# Editing a minibinder against a Haloarculaceae ester cyclase

The target is an ester cyclase, or possibly one domain of it, from the archaeal family Haloarculaceae.

Target sequence: MPEVTAEVENLIRDYERLWNEGNYAEIPTLAADSFVLHDPGYPETVRGRDAFETYLRELREGFPDFHVEIEDMATSGGTVMAKWTMTGTHEGEFAEIPPTGNSVELEGMDTVEIADGTVQEHRIYYDSRALFEQVGLTDE

Starting binder, 63 residues: SLEEIVDKYADLLENAIKDEEEFEKLVEKLHDFIVKKYGVEDEDKLYKLIKEKMEERRKERNQ

Structure prediction before any mutation:
Amino acid sequence: MPEVTAEVENLIRDYERLWNEGNYAEIPTLAADSFVLHDPGYPETVRGRDAFETYLRELREGFPDFHVEIEDMATSGGTVMAKWTMTGTHEGEFAEIPPTGNSVELEGMDTVEIADGTVQEHRIYYDSRALFEQVGLTDE
Amino acid sequence: SLEEIVDKYADLLENAIKDEEEFEKLVEKLHDFIVKKYGVEDEDKLYKLIKEKMEERRKERNQ
């Protein structure tokens, strides 16, 4: 039962590529119609495929060189958990923060719930205060 | 060591936990992750350690 299939591994590889390459036309084959994403650095929960595409476009507008590296990954049942490092340069507006020109490097984890050959829910875990500090936003 | 492994991942998750229901699910997911990644002989000890380490961090953040 907790066995991971090659199909799950292929889905996760293609899903990671979506984030790194911005091939938005692949979203319907990778994300469920009811897809939900939680990013602590983004003002709202992302619900559905259209909102997901908007989110990814905003991310790449804010960080045109956005790159995420998956360093550790394991799966159990339909759940994937991973440790990642993200890098980018803040060259555009993201999450209502105007560009600062600062480079960022973040570490975090995420969980991805998979069913019916698509990603159903994605939760991202990182210290959003570290992101804001690196882009130069101070918290009063 | 097992404690070092748990501390590493618990640190990454410390500031993201906001919901008590999601906290319990995250403890279980991290347990499965560490078992699968590192191959742990005593899974009950690992579970207790994960729960202890993450609860300490959640309480400090919430206070």

The site is a face of β-strands with adjoining loops. Target Ala74, Met81, Met109 and Tyr125 offer nonpolar surface, among the charged Asp72, Lys83, Glu107, Glu113, Arg123 and Asp127. The binder meets it with two helices and their connecting loop.

All structures and binding effects here are model predictions, and experiments might show something different. Each trial edits the running best and is compared with it.

## Trial 1: Tyr9Val and Leu12Asn

Tyr9Val with Leu12Asn greatly reduces predicted binding. In the starting design, both first-helix residues rest against target Lys83 and Met109. The variant cannot be placed reliably, perhaps because a smaller residue and a polar one cover the methionine poorly.

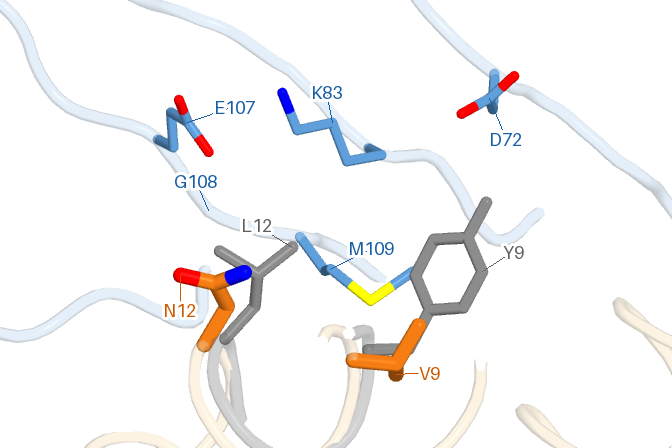
Tyr9Val and Leu12Asn, overlaid on the earlier pose near target Lys83 and Met109, with old side chains gray, new ones orange and target residues blue. In every panel, a dashed line is a polar contact in that particular model; the text follows the consensus of the predictions, so the two can differ.

## Trial 2: Asn15Lys and Lys36Ala

Asn15Lys with Lys36Ala improves predicted binding. In the binder's loop, Lys15 loses asparagine's hydrogen bond to target Asp127 but stays against it, plausibly helped by the opposite charge. In the second helix, Ala36 gives up hydrogen bonds to the backbone of target Pro2 and Thr75, and only grazes Ala74 and Thr75. Either edit could explain the gain, and both enter the running best.

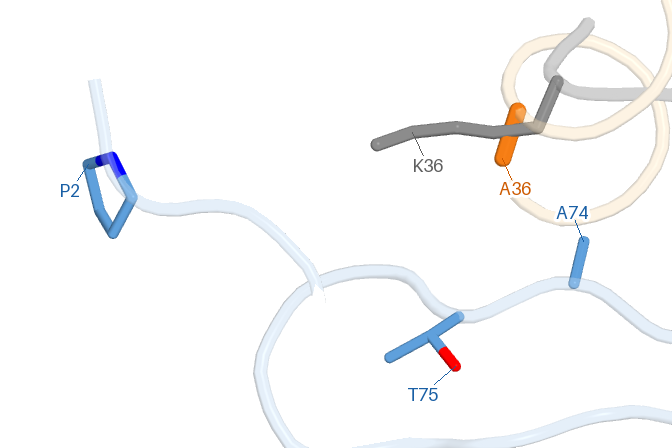
Lys36Ala beside target Pro2, Ala74 and Thr75.

## Trial 3: Leu13Asn and Lys15Gln

With Leu13Asn and Lys15Gln, the design scores far below the running best. Binder Leu13 lies against target Met109 and Tyr125, and Lys15 against Asp127. No dependable pose emerges after the edits, which may reflect lost hydrophobic cover, lost charge or both.

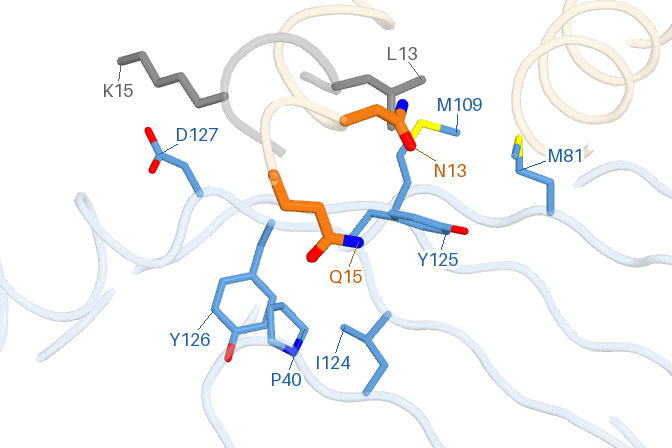
Leu13Asn and Lys15Gln near target Met109, Tyr125 and Asp127.

## Trial 4: Lys29Leu and Ala36Lys

The predicted effect of Lys29Leu with Ala36Lys is negative. Binder position 29, in the second helix, trades contact with target Thr111 and a salt bridge to Glu113 for packing against Ser76, Thr79 and Met81. The restored Lys36 touches target Ala74. Binder Lys8 and Tyr9 also lose their polar links to target Asp72, so the cost may be spread across the interface.

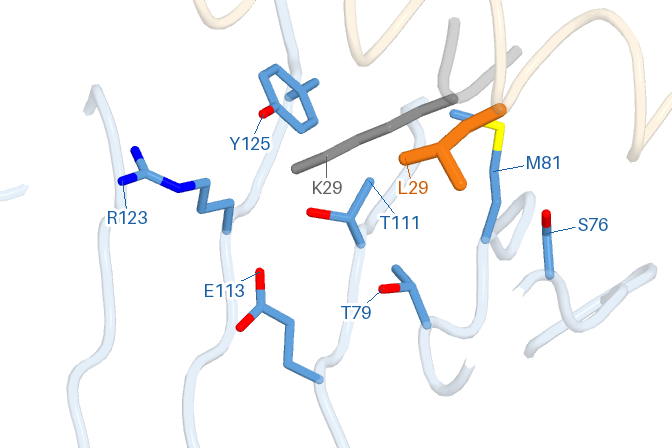
Lys29Leu among target Ser76, Thr79, Met81 and Glu113.

## Trial 5: Leu12Ile and Phe33Leu

Leu12Ile and Phe33Leu make a much poorer predicted binder. In the running best, Leu12 meets target Lys83, Glu107 and Met109, while Phe33, in the second helix, spans Met73, Ala74, Met81 and Met109. Both replacements are hydrophobic, yet the pose becomes uncertain, suggesting that shape or size also matters.

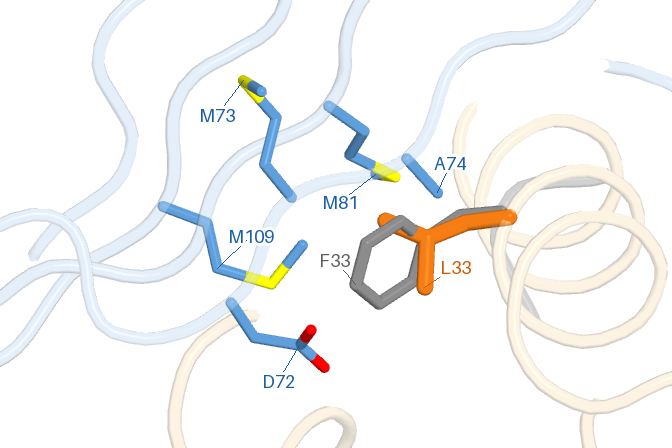
Phe33Leu beside target Met73, Ala74, Met81 and Met109.

## Trial 6: Lys15Asp and Ala36Lys

Predicted binding is sharply reduced by Lys15Asp with Ala36Lys. Binder Asp15 hydrogen-bonds to the backbone of target Ser128 but brings a negative charge close to Asp127. Lys36 regains its hydrogen bond to target Thr75, while binder Lys8 and Tyr9 lose their links to Asp72. Repulsion at the loop is a likely contributor.

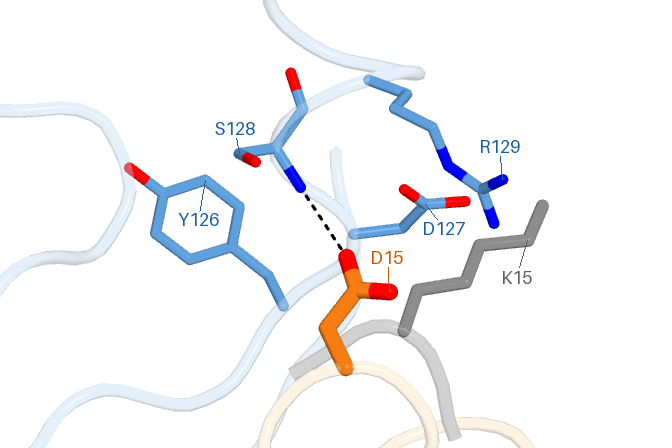
Lys15Asp near target Asp127 and Ser128, with the old binder overlaid on the new pose.

## Trial 7: Phe33Tyr and Lys37Leu

Phe33Tyr with Lys37Leu is far less likely to bind, by the model. Binder Tyr33 keeps the ring's packing and adds hydrogen bonds to the backbone of target Asp72 and Lys83. Leu37 still touches Asp72 but cannot form lysine's salt bridge. The new bonds may not repay the cost of burying a hydroxyl and losing a charge pair.

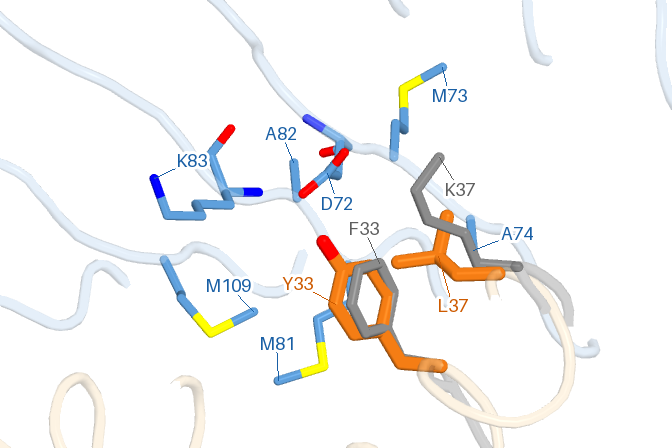
Phe33Tyr and Lys37Leu near target Asp72, Met81 and Lys83.

## Trial 8: Asp32Gly and Phe33Trp

Asp32Gly and Phe33Trp have a strongly negative predicted effect. Binder Asp32 only brushes target Ser76, whereas Phe33 sits among the target's methionines. The variant has no trustworthy placement; glycine may destabilize the helix, and tryptophan may be too bulky.

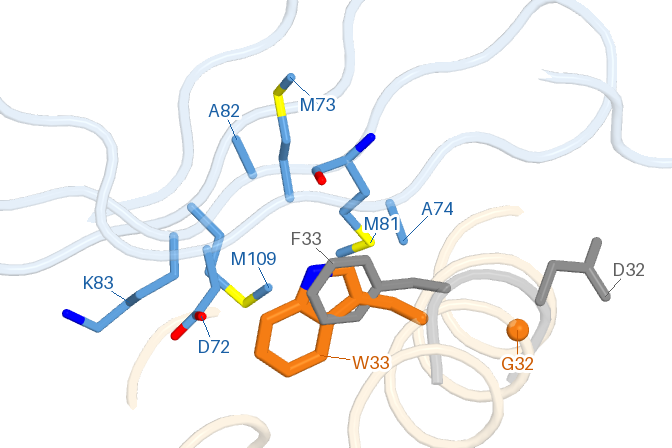
Asp32Gly and Phe33Trp near target Met73, Met81 and Met109.

## Trial 9: Leu13Arg and Glu22Asn

The variant carrying Leu13Arg and Glu22Asn scores far below the running best. Its contacts cannot be assigned with confidence. Binder Glu22, in the second helix, has only a glancing contact with target Arg123 to lose, so a charge replacing Leu13 against Met109 and Tyr125 seems the likelier cause, though neither edit is isolated.

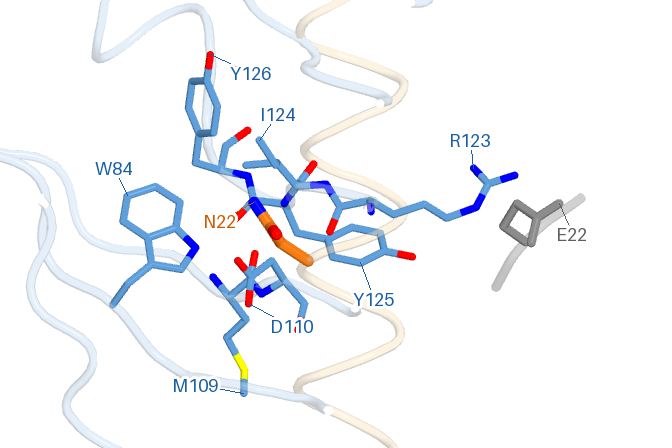
Glu22Asn, overlaid on the earlier pose near target Arg123 and Tyr125.

## Trial 10: Leu12Tyr and Asp32His

Leu12Tyr with Asp32His reduces predicted binding. Binder Tyr12 keeps leucine's partners, reaches target Gly108 and hydrogen-bonds to Glu107, while His32 settles against target Ser76. These added contacts do not explain the decline.

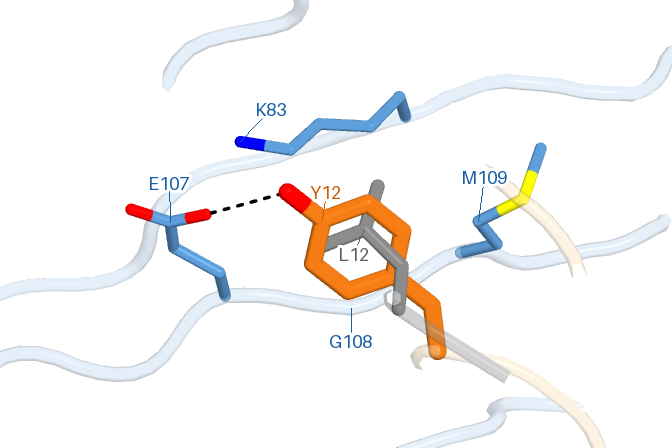
Leu12Tyr beside target Lys83, Glu107, Gly108 and Met109.

## Trial 11: Leu13Phe and Lys29Leu

Leu13Phe and Lys29Leu give a poorer predicted binder. Binder Phe13 keeps target Met109 but loses Tyr125. Leu29 gives up the salt bridge to target Glu113 and lies against Met81, Thr111 and Tyr125. Binder Tyr9 also leaves Met109, so the larger ring may disturb how the first helix sits.

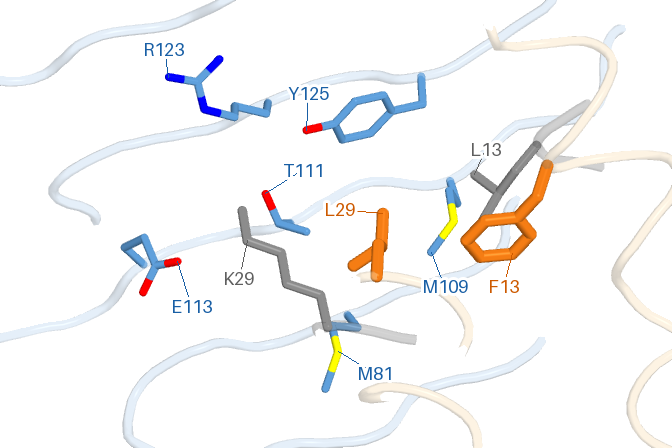
Leu13Phe and Lys29Leu near target Met81, Met109 and Tyr125.

## Trial 12: Glu22Tyr and Phe33Trp

By the model, Glu22Tyr with Phe33Trp is much less likely to bind. The edits alter a faint contact with target Arg123 and the ring lying on Met81 and Met109, and the pose is unresolved. Tryptophan at binder position 33 now fares badly with different partner edits, strengthening the suspicion that it fits poorly.

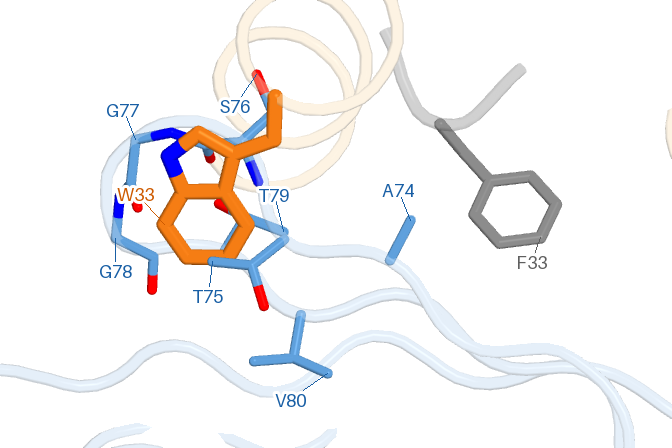
Phe33Trp, overlaid on the earlier pose, with target residues Ala74 through Val80.

## Trial 13: Leu12Lys and Lys15Phe

Leu12Lys with Lys15Phe greatly reduces predicted binding. The edits put a charge where leucine meets target Met109 and remove the one beside target Asp127. Either could hurt, but there is no reliable pose to inspect.

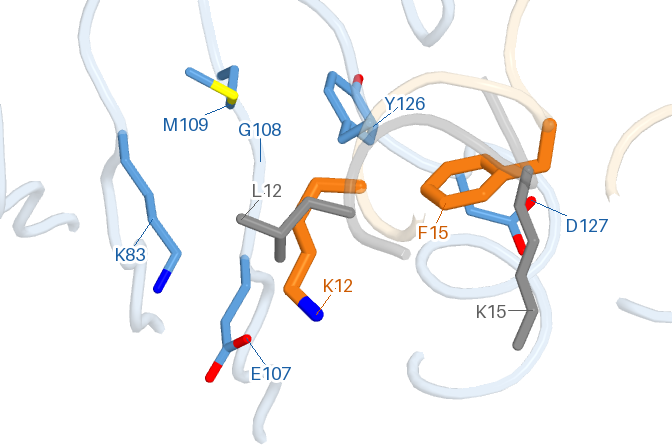
Leu12Lys and Lys15Phe near target Lys83, Met109 and Asp127.

## Trial 14: Lys29Asp and Phe33Tyr

For Lys29Asp with Phe33Tyr, the predicted effect is strongly negative. Binder Asp29 loses the salt bridge to target Glu113, lies against Met81 and Thr111, and hydrogen-bonds to Tyr125. Tyr33 keeps its packing and bonds to target Asp72, which loses its links to binder Lys8 and Tyr9. Polar groups appear costly on this largely nonpolar patch, even when they find partners.

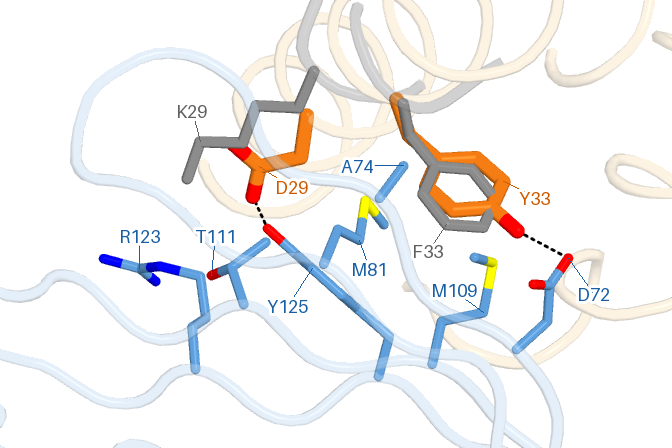
Lys29Asp and Phe33Tyr near target Asp72, Met81 and Tyr125.

## Trial 15: Leu26Ile and Lys29Leu

Leu26Ile and Lys29Leu make a better predicted binder. In the second helix, Ile26 keeps the contact with target Tyr125. Leu29 exchanges the Glu113 salt bridge for packing across target Met81, Met109, Thr111 and Tyr125. Binder Lys25 gains contact with target Arg123 and Tyr125, although Lys8 and Tyr9 lose their links to Asp72.

Leu29 does not reach Met109 in trials 4 and 11, so its value may depend on neighbors that let it settle there. Ile26 could also help in its own right. Both edits are carried forward.

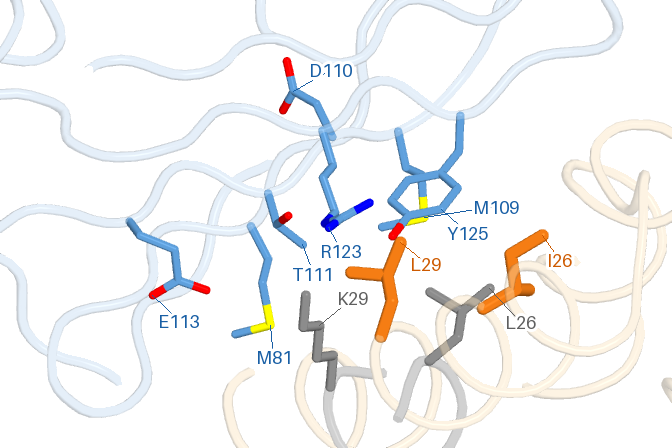
Leu26Ile and Lys29Leu beside target Met81, Met109, Thr111 and Tyr125.

## Trial 16: Lys25Arg and Glu28Lys

With Lys25Arg and Glu28Lys, both in the second helix, the design scores above the running best. Like lysine, Arg25 leans on target Tyr125 and Arg123, despite the latter's matching charge. Binder position 28 has no lasting target contact before or after. The contacts leave the gain unexplained, and both edits are kept.

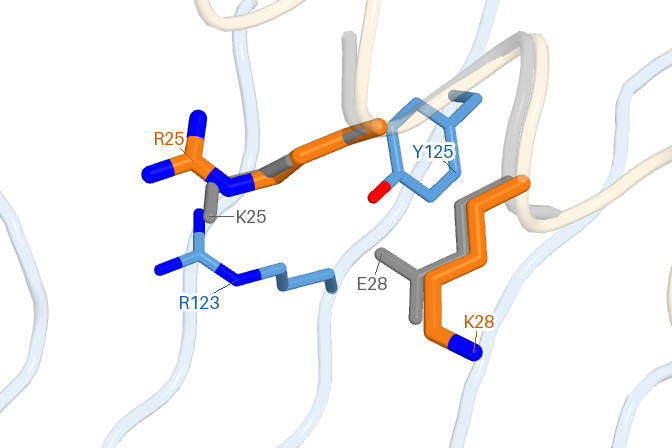
Lys25Arg and Glu28Lys with target Arg123 and Tyr125.

## Trial 17: Leu2Ile and Ala16Phe

Predicted binding is reduced by Leu2Ile with Ala16Phe. Binder position 2 makes no consistent target contact in either form. In the loop, Phe16 adds target Gly108 and Asp127 to alanine's partners, Tyr125 and Tyr126. However, binder Leu12 loses Gly108 and Met109, and Leu13 loses Tyr125, suggesting that the ring displaces its neighbors.

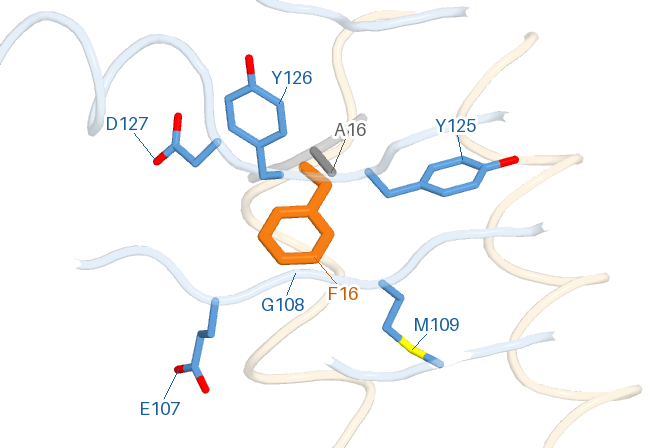
Ala16Phe near target Gly108, Tyr125, Tyr126 and Asp127.

## The resulting design

The overall best is the design from trial 16, carrying Asn15Lys, Lys25Arg, Leu26Ile, Glu28Lys, Lys29Leu and Lys36Ala. It is a far better predicted binder than the start, and its interface is modelled with confidence.

Final sequence: SLEEIVDKYADLLEKAIKDEEEFERIVKLLHDFIVAKYGVEDEDKLYKLIKEKMEERRKERNQ

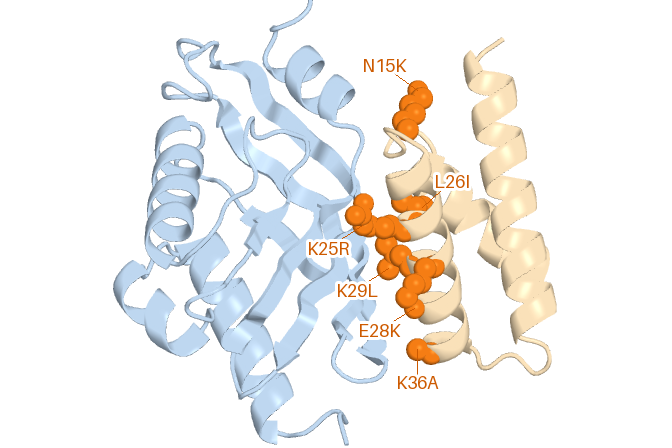
The final complex, with the target pale blue, the binder pale orange and side chains that differ from the start as orange spheres.

## What this target wants from a binder

The predictions favor well-fitted hydrophobic cover over target Met81, Met109 and Tyr125. Binder Tyr9, Leu12 and Leu13 supply it from the first helix, and Ile26, Leu29 and Phe33 from the second. Leu29 is favored only alongside Ile26, and every variant replacing Leu12, Leu13 or Phe33 is a poorer predicted binder.

Around this core, the favored design sets Lys15 beside target Asp127 and Lys37 beside target Asp72, rests Arg25 on target Tyr125, and has small alanines at positions 16 and 36.

Because the edits come in pairs, preferences at single positions remain inferences. The predictions argue against polar or charged groups in the core, an acid facing target Asp127, and bulkier rings at binder positions 12, 13, 16 or 33, even when these add contacts or hydrogen bonds.